# Tuning a minibinder against a bacterial nucleotidyl transferase domain

The target is a bacterial polymerase nucleotidyl transferase domain-containing protein, and the sequence used here may cover just one domain of it.

Target sequence: MKSSKDIKTKLEDRKKELFEKSPIKTLAIFGSFARNEQKLTSDLDLMVEFHSRVGSEFIELADELEEILGIKVDLVSKKGIKERYFERIKEDLIYV

The starting minibinder, 63 residues long: SSSARRLVRYLEALEESGMSRAQQREMLRKIRQRFEQALGRLSEEEQRRLRERMDSIQREIDQ

Predicted structure:
Amino acid sequence: MKSSKDIKTKLEDRKKELFEKSPIKTLAIFGSFARNEQKLTSDLDLMVEFHSRVGSEFIELADELEEILGIKVDLVSKKGIKERYFERIKEDLIYV
Amino acid sequence: SSSARRLVRYLEALEESGMSRAQQREMLRKIRQRFEQALGRLSEEEQRRLRERMDSIQREIDQ
């Protein structure tokens, strides 16, 4: 089972490529992986913030992250997160 | 299900302001493709709700 440390390392190794393909400002792990509570079937929760609006690039980024990491990714845009939900997760965030 | 949650997040990203109608159409097409790929992992209720939402968004884009 992959840990958040393993995932962070893999993402850091590919950070330049990922951030060049999409206008990514920040990328962070949250949810069960960030809390070390993931199970074998858990999806990886990733929060992304972009410098500018994207369209289908959001879906393509999610696909690429799944290919890099070999696990299902639940990619969430920071702008789409409700303020109350962000308050619950913000202390758990692990930025890449 | 996690497949349904992921599709909802894609639809939410589509509904964010600032996209042209051409961008919205392309993104919705890709979301529908993923929906078709996920059918076996979605309940009938999830399928119905997602179809209704995608159809509603399609109508808005086509206005």

The site includes a target helix bearing hydrophobic F58, I59 and A62 alongside acidic E60, D63 and E66. A loop (R53 to G55) and a strand (D74 to S77) flank it. The binder meets this surface with two helices and their connecting loop.

Each trial mutates the baseline, the best design so far. All structures and outcomes reflect a computed picture of the interface, with nothing measured at the bench.

## 1. What do Y10F and M27F do together?

Predicted affinity increases sharply, and both mutations enter the baseline. On binder helix 1, F10 sits against the target's F58, I59 and A62, as tyrosine did. On helix 2, F27 keeps methionine's contacts with target G55 and I59 and adds S56. Elsewhere, binder R5 settles against target D74, while binder I31 eases off target I59.

Dropping a hydroxyl may suit the hydrophobic patch, and a rigid ring may cover the start of the target helix better than methionine. This trial cannot divide the credit.

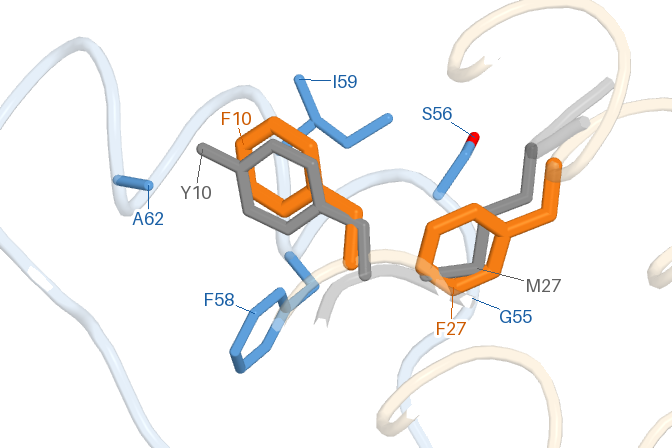
Y10F and M27F, with old side chains in gray, new ones in orange, and target G55, S56, F58, I59 and A62 in blue. These views use one predicted model apiece and draw its polar contacts as dashes; the text goes by what most predictions agree on, which may be fewer bonds.

## 2. How does M19L play out in the loop?

The modelled interaction gets much stronger, so L19 is carried forward. Both side chains rest on target G55, and the contacts alone do not explain the gain. Leucine is less flexible and may lose less freedom on settling against the target loop.

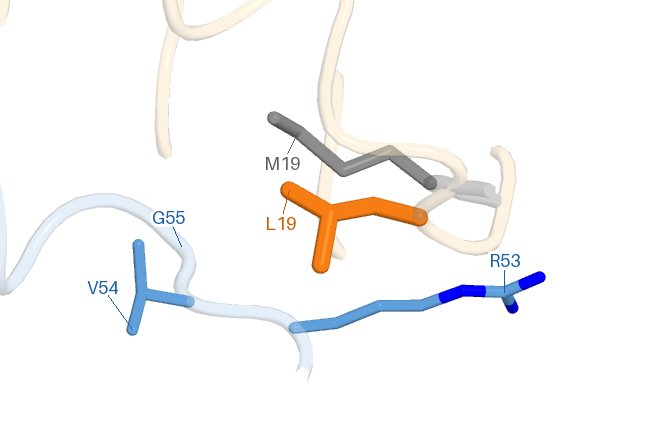
M19L beside target R53, V54 and G55.

## 3. Does the charge reversal R25E matter?

The variant ranks about the same, and the baseline keeps R25. Neither side chain at this helix 2 position makes lasting contact with the target, which probably explains why either charge is tolerated.

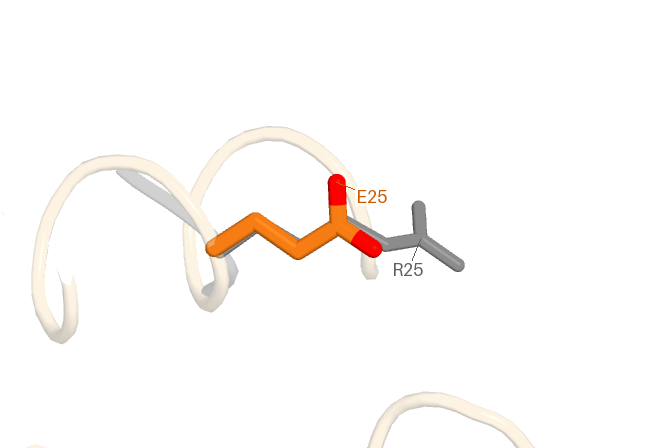
R25E, with no target residue near enough to draw.

## 4. What happens with F10M and E16K?

This is a far poorer predicted binder, and the pair is dropped. In the baseline, F10 covers the target's hydrophobic patch, while E16, further along helix 1, forms backbone-mediated hydrogen bonds with target K79 and G80. The variant cannot be placed reliably, so its contacts are unknown. Losing the ring or bringing lysine near target K79 could each be costly.

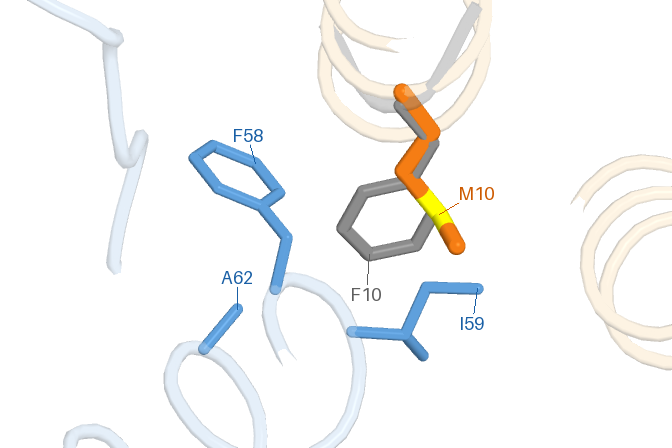
F10M overlaid on the earlier design's pose, with target F58, I59 and A62.

## 5. What is the effect of L11G with E26D?

Predicted affinity decreases steeply, and neither mutation stays. Binder L11 in helix 1 and E26 in helix 2 have no consistent target contacts, yet the variant's binding position becomes uncertain. The cause may lie within the binder, since glycine and aspartate both favor helices less than the residues they replace.

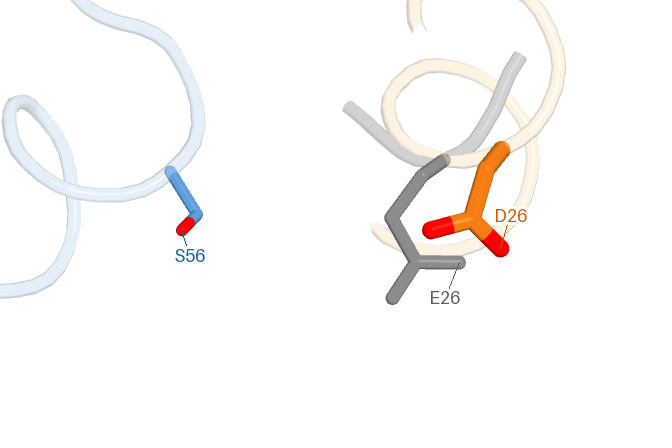
E26D near target S56.

## 6. Where does R5N leave the design?

The ranking is essentially unchanged, so R5 remains. This helix 1 arginine lies against target D74 and forms a salt bridge with it, whereas asparagine only grazes it. The bridge appears dispensable, perhaps because binder R9 also pairs with D74.

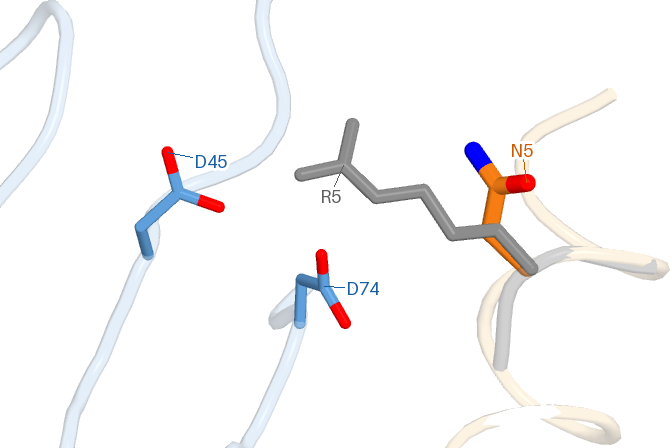
R5N with target D45 and D74.

## 7. How do A13V and I31F fare?

Together they are expected to hurt badly and are set aside. A13 in binder helix 1 nestles against target F58, and I31 in helix 2 just brushes target I59. No dependable arrangement emerges for the variant. Either larger side chain might crowd its neighbors, and valine is also less suited to a helix than alanine.

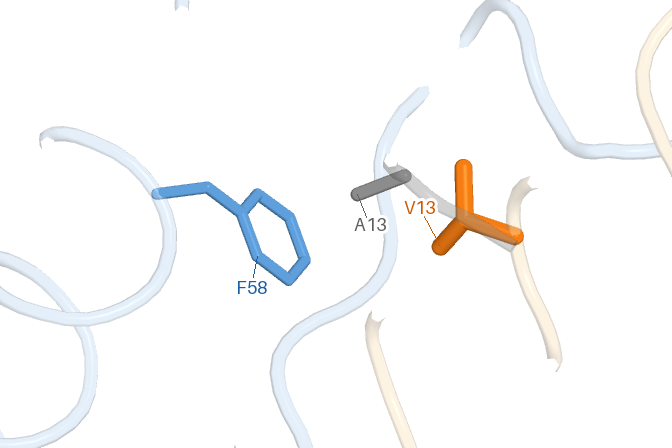
A13V next to target F58.

## 8. What follows from R9N and K30L?

The design ranks far lower, leaving the baseline as it is. R9 in binder helix 1 lies across target D74 and V76 and forms a salt bridge with D74, but the shorter asparagine hardly reaches that strand. In helix 2, leucine gives up K30's hydrogen bond to target S56 and its salt bridge with E60. Binder S2 also loses its hydrogen bond to target D43. Any of these losses could contribute.

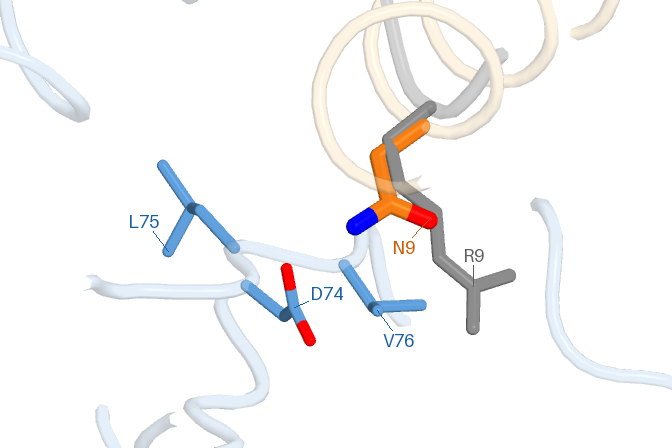
R9N facing target D74, L75 and V76.

## 9. What does F27K do on its own?

The modelled interaction gets much weaker, and F27 stays. Its ring covers target G55, S56 and I59, while the lysine variant finds no convincing placement. A flexible, charged side chain is probably a poor substitute on this mostly nonpolar surface.

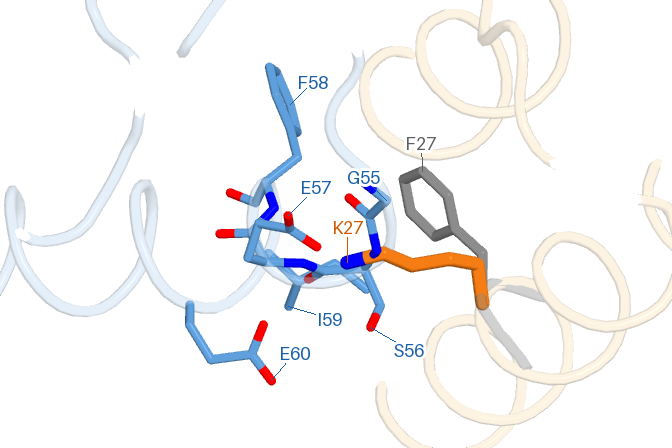
F27K superimposed on the earlier design's pose, with target G55 through E60.

## 10. How does the design respond to R6F and R34L?

It becomes a much poorer predicted binder, and both mutations are discarded. In the baseline, R6 in helix 1 forms salt bridges with target D63 and E66, while R34 in helix 2 pairs with D63 and leans on I59. The variant's geometry is too uncertain to read. Removing both positive charges plausibly leaves those acids without partners.

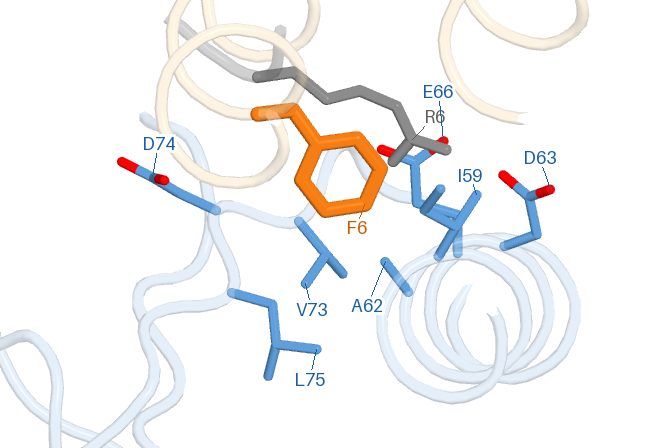
R6F among target residues including A62, D63, E66 and D74.

## 11. What about F27L?

Predicted affinity decreases, though less than with lysine, and the baseline keeps F27. Leucine still touches target G55, S56 and I59. Binder R6 gains contact with target A62, while binder K30 loses its salt bridge to target E60. The residues tried at position 27 suggest that hydrophobicity alone is not enough, and that a broad ring fits this surface best.

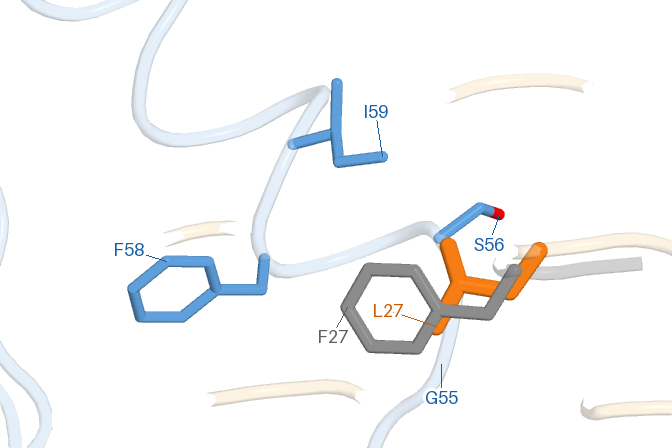
F27L against target G55, S56, F58 and I59.

## 12. What comes of pairing E16H with R34V?

The pair ranks higher and becomes the new baseline. H16 rests against target K79 and G80, trading glutamate's hydrogen bonds for ring packing. V34 only skims target I59 and cannot keep arginine's salt bridge to D63. The bridge from binder K30 to target E60 goes too.

Histidine's fit may outweigh these losses, especially as binder R6 still pairs with D63, but neither mutation is tested alone.

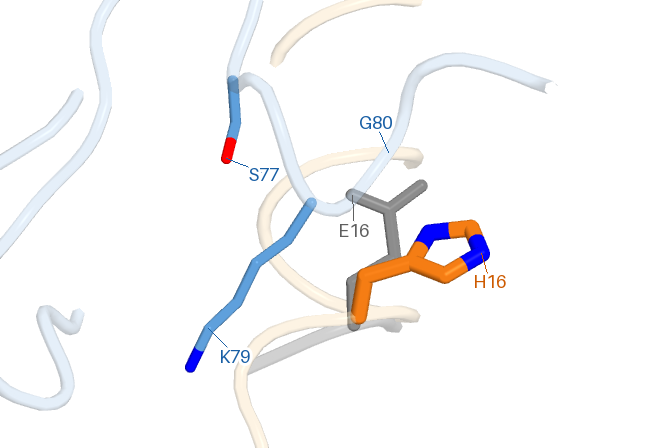
E16H beside target S77, K79 and G80.

## 13. What do R6Y and L19M change?

They make the modelled interaction far weaker and are not kept. Baseline R6 pairs with target D63 and E66, and L19 now touches target V54 as well as G55. The variant has no trustworthy pose to compare. Trial 2 suggests that restoring methionine accounts for some of the drop, and losing arginine's charge may add to it.

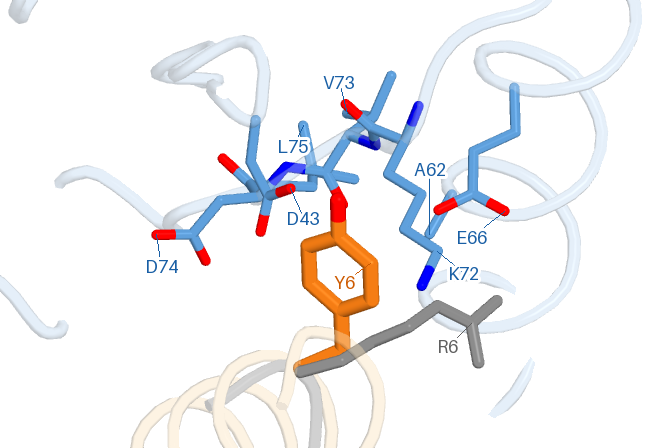
R6Y laid onto the earlier design's pose, near target residues including A62, E66, K72 and D74.

## 14. How does the loop take S17Y and G18Q?

Predicted affinity decreases greatly, so the baseline holds. Where serine lightly brushes target R53 and V54, tyrosine reaches F50, V54, S77 and K79 and hydrogen bonds to S77. Q18 keeps glycine's backbone hydrogen bond to target R53.

Other contacts shift: binder H16 loses target K79, L19 swaps target V54 for R53, and K30 regains target E60. Fitting in tyrosine or giving up glycine's flexibility may strain the loop more than the new contacts repay.

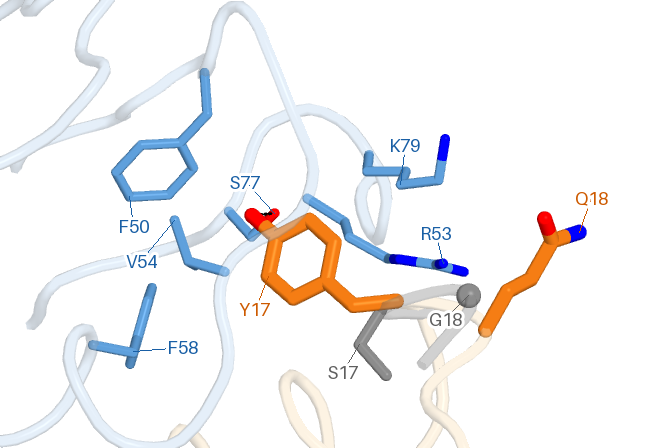
S17Y and G18Q with target F50, R53, V54, F58, S77 and K79.

## 15. What does K30I do?

This mutation is expected to hurt severely, and K30 is retained. Even without its salt bridge, the baseline lysine lies against target S56 and hydrogen bonds to it. With isoleucine, no reliable complex emerges. A short, branched hydrocarbon cannot supply that bond, which may also bear on K30L in trial 8.

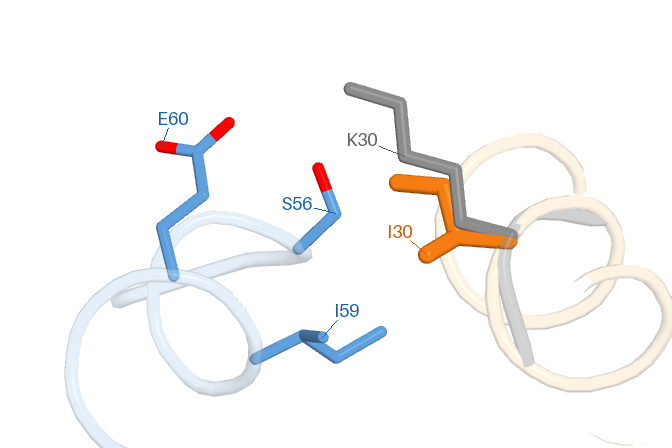
K30I overlaid on the earlier design's pose, with target S56, I59 and E60.

## 16. Where do R9Y and H16S rank?

They rank far lower, and neither is adopted. The baseline uses R9 against target D74 and V76, and H16 against target K79 and G80. The variant's placement is unresolved. Tyrosine cannot form a salt bridge and serine offers little packing surface, so either could be responsible.

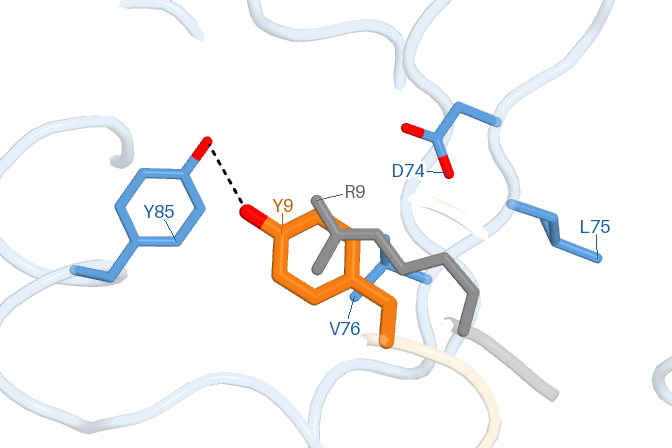
R9Y near target D74, L75, V76 and Y85.

## What this target wants from a binder

The best design carries Y10F, E16H, M19L, M27F and R34V. It ranks far higher than the start, and its interface is predicted with confidence.

Final sequence: SSSARRLVRFLEALEHSGLSRAQQREFLRKIRQVFEQALGRLSEEEQRRLRERMDSIQREIDQ

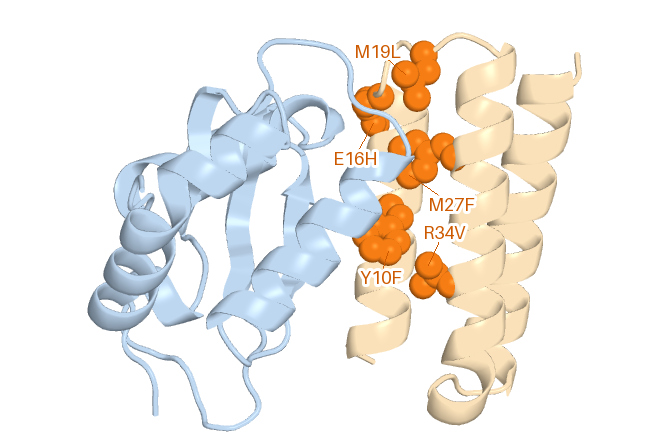
The whole final complex, with the target in pale blue, the binder in pale orange and side chains that differ from the start as orange spheres.

The predictions favor an aromatic center, with binder F10 on target F58, I59 and A62, and binder F27 over target G55, S56 and I59. In the binder loop, they prefer leucine to methionine at position 19, against target V54 and G55.

Around that center they favor long, positively charged side chains: binder R6 for target D63 and E66, R9 for target D74, and K30 for target S56. Histidine at binder position 16, against target K79 and G80, is favored in combination with V34. The evidence is clearest at positions 19, 27 and 30, where single mutations isolate the effect, while positions 5 and 25 tolerate the changes tried.

The substitutions to avoid are lysine or leucine at 27 and isoleucine at 30. Paired mutations also argue, less directly, against removing the charges at 6 and 9, adding bulk at 13 and 31 or at 17 and 18, and putting glycine inside a binder helix.